Shaping a minibinder against muconolactone delta-isomerase

The site on bacterial muconolactone delta-isomerase posed a problem of mixed chemistry. The target's leucine, proline and aromatic side chains offered nonpolar surface, but among them lay charged groups such as Asp16, Lys25 and Arg30, which are costly to bury without a partner.

Target sequence: MEFMVLIKNTYPADGDKDLLASLTKAESARATVLANEGVIKKIWRRPGQKSNVGIWVAADATQLHAAISSLPFFPWLETEIWPLAEHPNDPKRYGEIK

Starting binder, with 83 residues and three helices: SSYDSFLDSMSLEELKQLLQALRKSLRSFARQLRKMASKNGKGGEGAEEAAEELRETMETLRPLIAFIQKHIKKKEEAERENQ

The predicted pose of the binder on its target:
């Protein structure tokens, strides 16, 4: 299944800077592994915000939660999640190639 | 370290969530390094740089995990004494 996942990072502006640096490096590395495994299909920064939106792939909501909860910043993450279904007017539906 | 007062301000549940997330990340990094090693001769200078960066990240995480575990233990003992 594909999910649209919006993630906002609420790490405090006056939070510990050394922890921030360590978690930032670990988050980038964890997200790269998730992408290599096909769990994170695409991710975009939202301009001017400490948030991103992405397309995540998981078998179900339990597996999606397991993937999101494995992110180093998890205690500070606020998420909005929309499960996505196939749409008949998707120009790339059924694996068509341009 | 500078973490001490910040971690003390976090709830027990938040600390446990952080610990679990960092442990999962650490295990995934170890798997990735083994995968990169099994592709010996297929990578290149870019692959070796990525592996070294991943090892550095793991070395940063190990003492952090140990420190968080110690903090959780102290908070659990304090909560048990207040019941």
């Amino acid at each position: 299944m594909e999910f649209m996942v919006l993630i906002k990072n609420t790490y405090p502006a006056d939070g510990d800077k050394d922890l921030l640096a360590s978690l930032t490096k670990a988050e980038s590395a964890r997200a790269t592994v998730l992408a290599n495994e096909g769990v994170i299909k695409k991710i975009w920064r939202r301009p001017g915000q400490k948030s991103n939106v992405g397309i995540w792939v998981a078998a179900d909501a339990t597996q999606l939660h397991a993937a999101i909860s494995s992110l180093p910043f998890f205690p500070w993450l606020e998420t909005e999640i929309w499960p996505l279904a196939e749409h008949p007017n998707d120009p790339k539906r059924y694996g068509e190639i341009k | 370290s500078s973490y001490d007062s910040f971690l003390d301000s976090m709830s027990l549940e938040e600390l446990k969530q952080l610990l679990q997330a960092l442990r999962k990340s650490l295990r995934s990094f170890a798997r990735q390094l083994r995968k990169m090693a099994s592709k010996n001769g297929k990578g290149g200078e870019g692959a070796e740089e990525a592996a070294e960066e991943l090892r550095e990240t793991m070395e940063t995480l190990r003492p952090l995990i140990a420190f968080i575990q110690k903090h959780i233990k102290k908070k659990e003992e304090a909560e048990r004494e207040n019941q």

All structures and changes in binding were computed, not measured. Each mutant was made from the best design so far, called the template, and compared with it. Mutations always refer to the binder.

1. With Ser2 to Thr, Leu54 to Thr and Glu56 to Leu, the binder was predicted to bind far worse. Ser2 had hydrogen-bonded to the target's Asp16 and Asp18, Leu54 had grazed its Ala29, and Glu56 had formed a salt bridge with its Lys25. Leucine cannot pair with that charge, but the mutant had no reliable pose from which to assign blame.

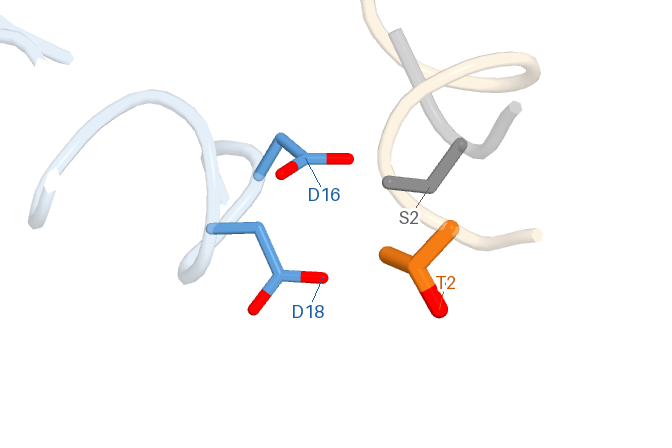
Ser2 to Thr near Asp16 and Asp18, with the old side chain gray, the new one orange and target residues blue. The close-ups each come from a single predicted structure, whose polar contacts are dashed; the text counts only contacts that most of the models share.

2. Asn40 to Ala and Leu64 to Ile raised the predicted affinity. Loop position 40 made no lasting contact in either form, while Ile64, in helix 3, lay against the target's Leu19 as leucine had. Elsewhere, binder Leu22 gained contact with target Leu23, while Ser2 lost its bond to target Asp18 and Ser25 its packing against target Arg30. Better nonpolar fit may have contributed, though neither mutation was isolated. This mutant became the template.

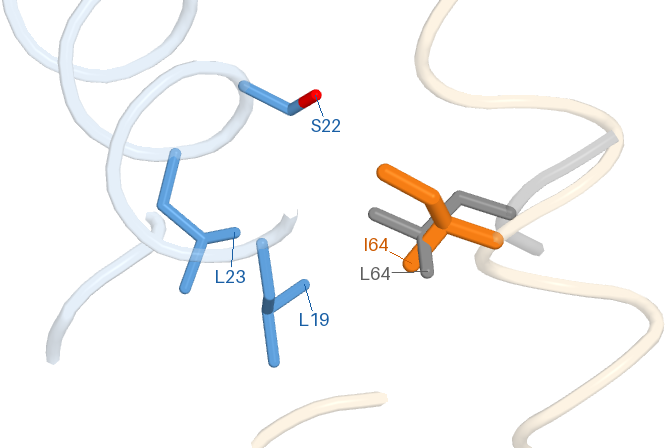
Leu64 to Ile beside the target's Leu19, Ser22 and Leu23.

3. Phe29 to Asp, Glu56 to Ala and Thr60 to Asn were together expected to hurt greatly. Phe29, in helix 2, had covered the target's Ala29, Arg30 and Val33, and Thr60 had touched its Ser22. No dependable pose emerged. Placing a carboxylate on a largely nonpolar patch was a plausible cost, alongside removal of the Glu56 salt bridge.

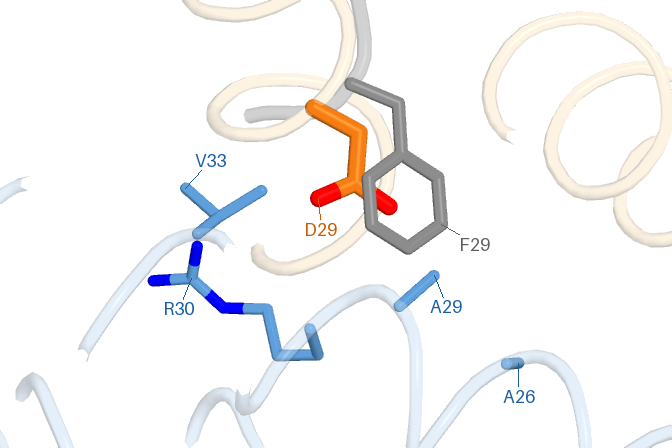
Phe29 to Asp with the target's Ala29, Arg30 and Val33.

4. The mutant carrying Leu18 to Ala and Phe29 to His had a much lower predicted affinity. Leu18 had rested on the target's Pro75 and Trp76. Alanine has little reach, and histidine is smaller and more polar than phenylalanine, so two hydrophobic contacts may have weakened at once. The model could not place this binder with confidence.

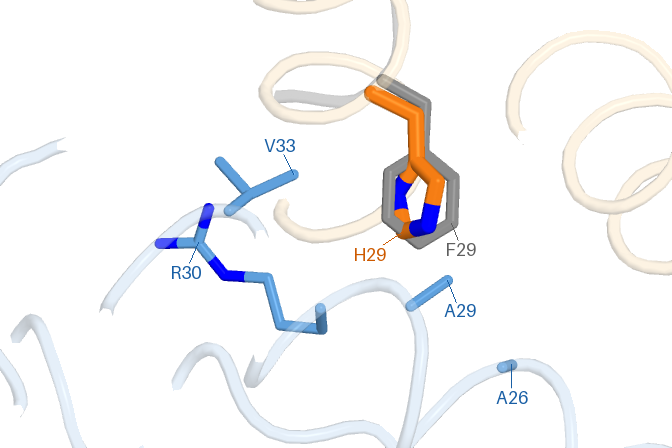
Phe29 to His facing the target's Ala26, Ala29, Arg30 and Val33.

5. Met10 to Val with Ser28 to Arg was predicted to bind much worse. Met10 had reached from a loop to the target's Trp76, and Ser28 had hydrogen-bonded to its Arg30. Valine may have been too short, or the new arginine repelled by Arg30; the uncertain pose left both possibilities open.

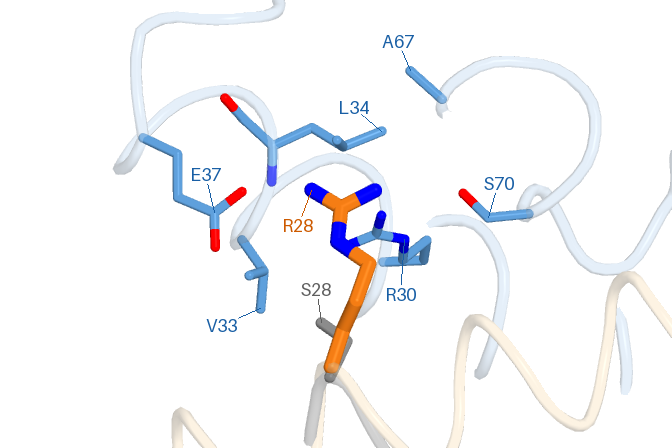
Ser28 to Arg near the target's Arg30, Val33 and Glu37, with the mutant overlaid on the template's pose.

6. Lys24 to Arg and Leu61 to Ile left the predicted affinity about the same. Arginine, another long cation, kept the hydrogen bond to target Ser69 and the contact with Ser70, while isoleucine still met target Ala26. Ser2 regained its bond to target Asp18, but the template was retained.

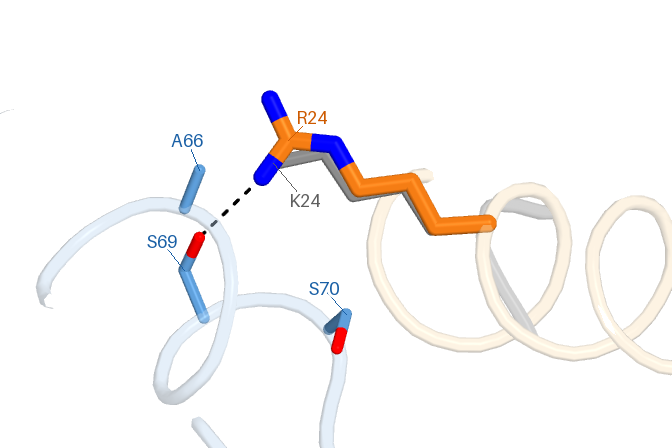
Lys24 to Arg beside the target's Ala66, Ser69 and Ser70.

7. Combining Ser2 to Arg, Ala21 to Gly and Thr57 to Val was expected to hurt severely. Ser2 had only brushed target Asp16, whereas Ala21 had packed against target Ser70, and Thr57 against target Lys25 and Ala26. Glycine removes a methyl group and can loosen a helix, but without a trustworthy pose the cause remained unclear.

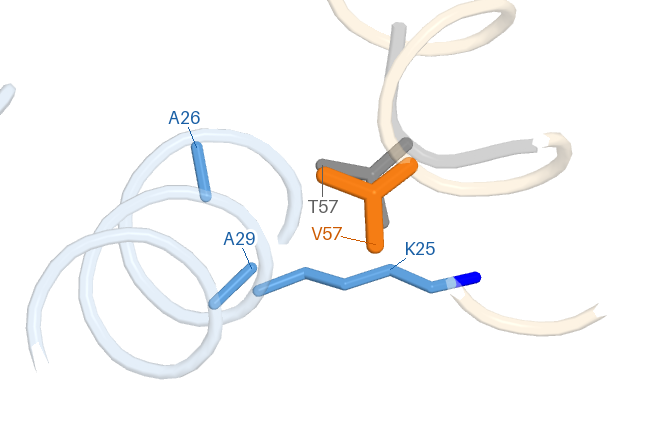
Thr57 to Val with the target's Lys25, Ala26 and Ala29.

8. Predicted affinity fell sharply with Phe29 to Leu and Glu56 to Ala, and no convincing pose remained. Leucine preserved hydrophobicity but lacked the broad ring that had spanned the target's Ala29, Arg30 and Val33. Alanine also gave up the charge pair with target Lys25, so the two effects could not be separated.

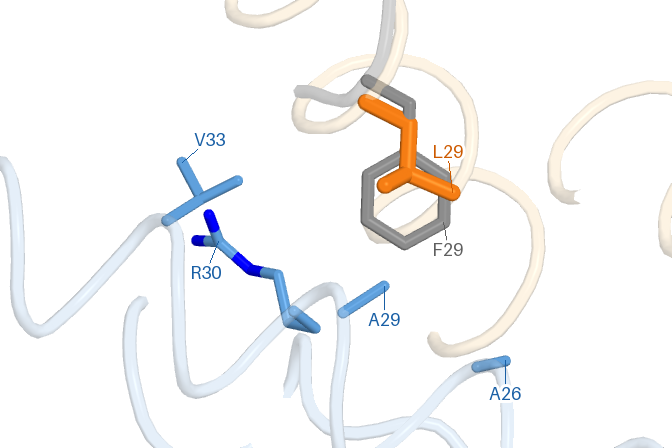
Phe29 to Leu near the target's Ala29, Arg30 and Val33, superimposed on the template's pose.

9. The mutant with Ser2 to Tyr and Phe29 to Met was predicted to bind far worse. Its placement was unreliable even though Glu56 was intact. Tyrosine added bulk near target Asp16, and flexible methionine replaced the ring over target Val33. Every Phe29 replacement had now accompanied a large loss, suggesting that the ring mattered, although none came alone.

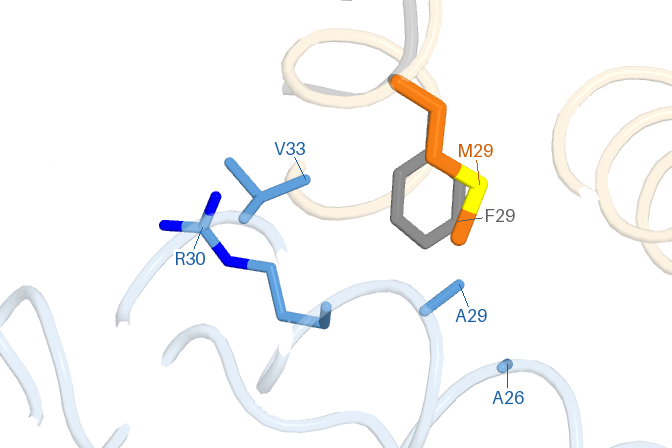
Phe29 to Met opposite the target's Ala26, Ala29, Arg30 and Val33.

10. Tyr3 to Met, Ser28 to Gly and Gln32 to Phe gave a mutant predicted to bind better. Met3, in helix 1, kept tyrosine's contacts with target Asp16, Asp18 and Leu19 and added a backbone hydrogen bond to Asp16. Gly28 gave up the bond to target Arg30, while Phe32 extended glutamine's contact with target Val33 to include Asn36. Binder Ser25 again touched Arg30, though Leu22 and Thr60 lost their contacts with target Leu23 and Ser22, respectively. The new bond and broader aromatic cover may have outweighed the losses, and all three mutations passed into the new template.

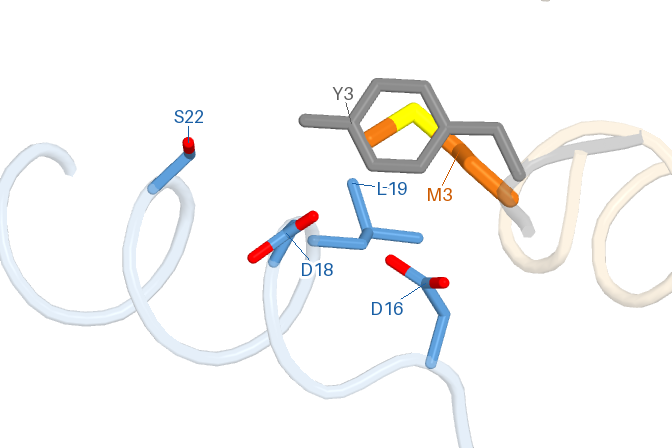
Tyr3 to Met among the target's Asp16, Asp18, Leu19 and Ser22.

11. Met3 to Asn, Lys24 to Glu and Thr57 to Phe were expected to hurt considerably. Asparagine put a short polar group where methionine had met target Leu19, glutamate reversed the charge beside target Ser69, and phenylalanine may have crowded target Lys25 and Ala26. No firm pose was available to distinguish these explanations.

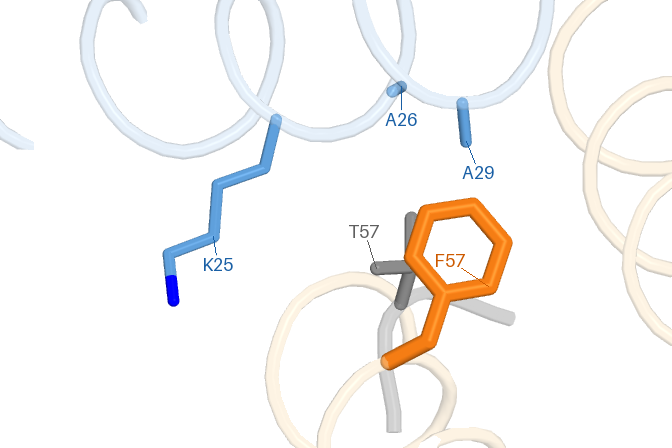
Thr57 to Phe against the target's Lys25, Ala26 and Ala29.

12. For Ser25 to Ala, Glu48 to Ile and Leu61 to Val, predicted binding was essentially unchanged. The new alanine still touched target Arg30 but lost serine's hydrogen bond to the backbone of target Ser70. Position 48 had no persistent partner, and the shorter Val61 only skimmed target Ala26. Added contacts from Phe29 to target Ala26 and from Thr60 to target Ser22 may have compensated. The template stood.

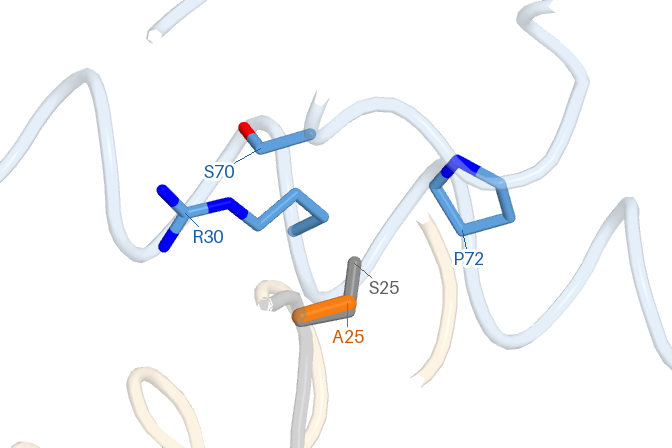
Ser25 to Ala near the target's Arg30, Ser70 and Pro72.

13. Ser2 to Tyr and Thr57 to Gln lowered the predicted affinity greatly. Tyrosine lost the hydrogen bond that Ser2 made to target Asp16 in this template. Glutamine left target Ala26 and only grazed Lys25, whose salt bridge with binder Glu56 also disappeared. Both larger side chains made less contact, suggesting a poorer fit.

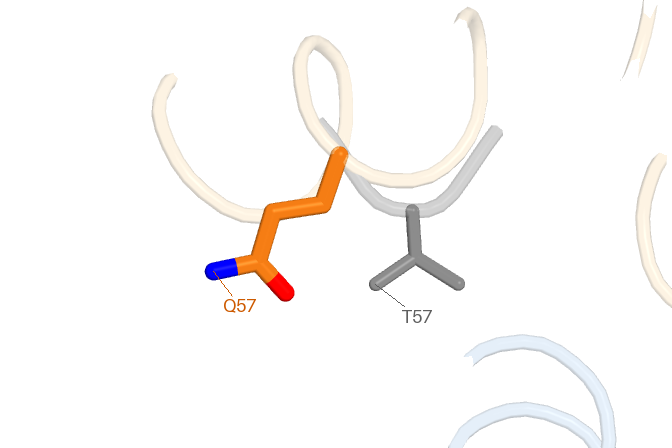
Thr57 to Gln, with the template overlaid on the mutant's pose and no target residue near enough to show.

14. A mutant bearing Ser2 to Thr, Glu53 to Lys and Glu56 to Ser was predicted to bind about as well as the template, which was kept. Threonine's hydroxyl preserved the bond to target Asp16. Lys53 lost glutamate's faint contact with target Lys25, while Ser56 replaced the salt bridge with a hydrogen bond. Threonine at position 2 was therefore tolerable here, making it a less likely culprit in the first mutant.

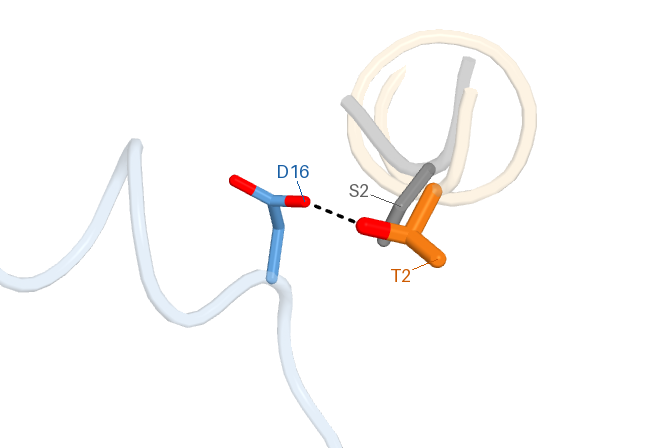
Ser2 to Thr beside the target's Asp16.

15. With Ser25 to Gln, Gly28 to Ser and Ile64 to Tyr, predicted affinity was far lower and the pose doubtful. Earlier templates had accommodated Ser28, so suspicion fell on the other two mutations. Glutamine may not have fitted between target Arg30 and Ser70, and tyrosine may have been too bulky against target Leu19.

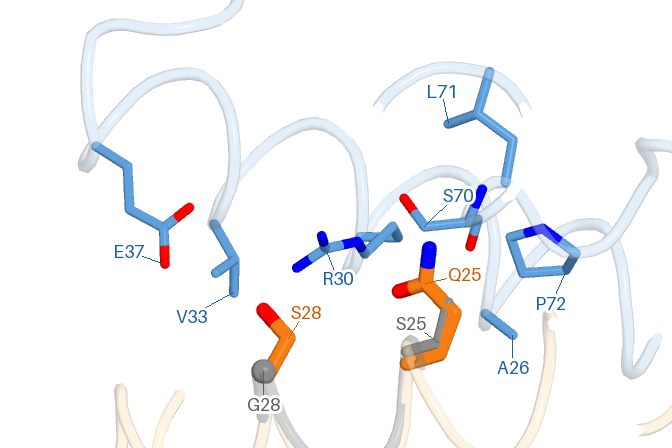
Ser25 to Gln and Gly28 to Ser near the target's Arg30, Val33 and Ser70, laid onto the template's pose.

16. Ala21 to Ser, Lys24 to Ala and Thr57 to Ile were together expected neither to help nor to hurt appreciably. Ser21 traded packing on target Ser70 for a hydrogen bond to the target's Pro72 backbone. Ala24 still touched Ser70 but lost the bond to target Ser69, and Ile57 kept threonine's contacts. Binder Gln17 shifted from target Phe74 to Pro75, and Leu54 gained target Val33, while the Glu56 salt bridge and the packing of Ser25 on target Arg30 vanished. These exchanges apparently balanced, and the template remained.

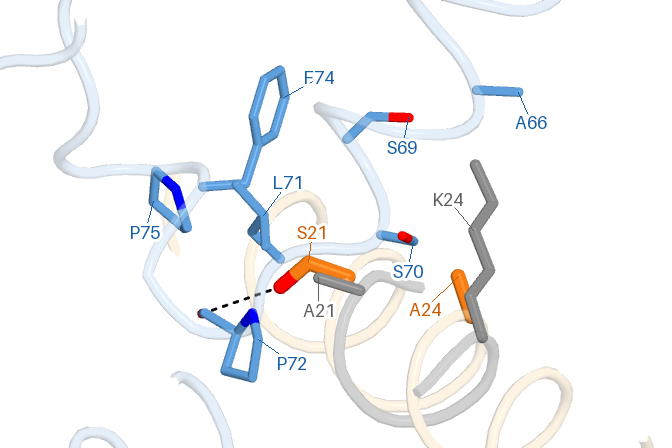
Ala21 to Ser and Lys24 to Ala near the target's Ser69, Ser70 and Pro72.

The best design was the tenth mutant, which carried Tyr3 to Met, Ser28 to Gly, Gln32 to Phe, Asn40 to Ala and Leu64 to Ile. It had a confidently modelled interface and was predicted to bind better than the starting binder.

Final sequence: SSMDSFLDSMSLEELKQLLQALRKSLRGFARFLRKMASKAGKGGEGAEEAAEELRETMETLRPIIAFIQKHIKKKEEAERENQ

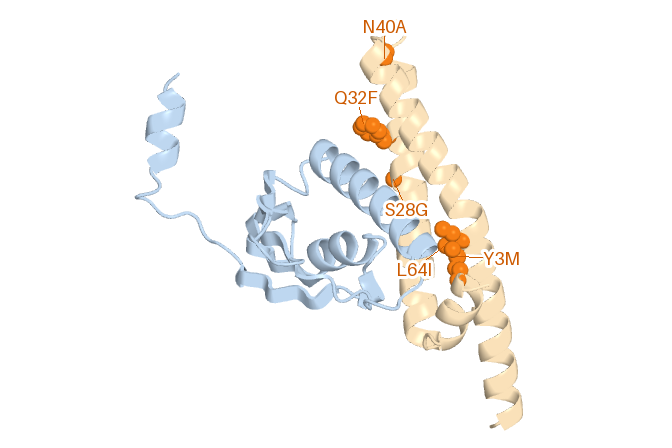
The final complex, with the target pale blue, the binder pale orange and side chains that differ from the start as orange spheres.

The predictions favored nonpolar cover from all three helices. Binder Met3, Phe6 and Ile64 met target Leu19; Phe6, Met10 and Leu18 met target Trp76; and Phe29 and Phe32 met target Val33. Among the polar contacts, they favored a small hydroxyl residue at position 2 for target Asp16, and glutamate or serine at 56 facing target Lys25, although the salt bridge itself was dispensable. Alanine or serine suited positions 21 and 25, threonine or isoleucine suited 57, and 24 and 61 allowed some variety. Because mutations came in groups, the warnings were provisional: the predictions argued against replacing Phe29, shortening Met10 or Leu18, adding a positive charge at 28, and putting bulky side chains at 2, 25, 57 or 64.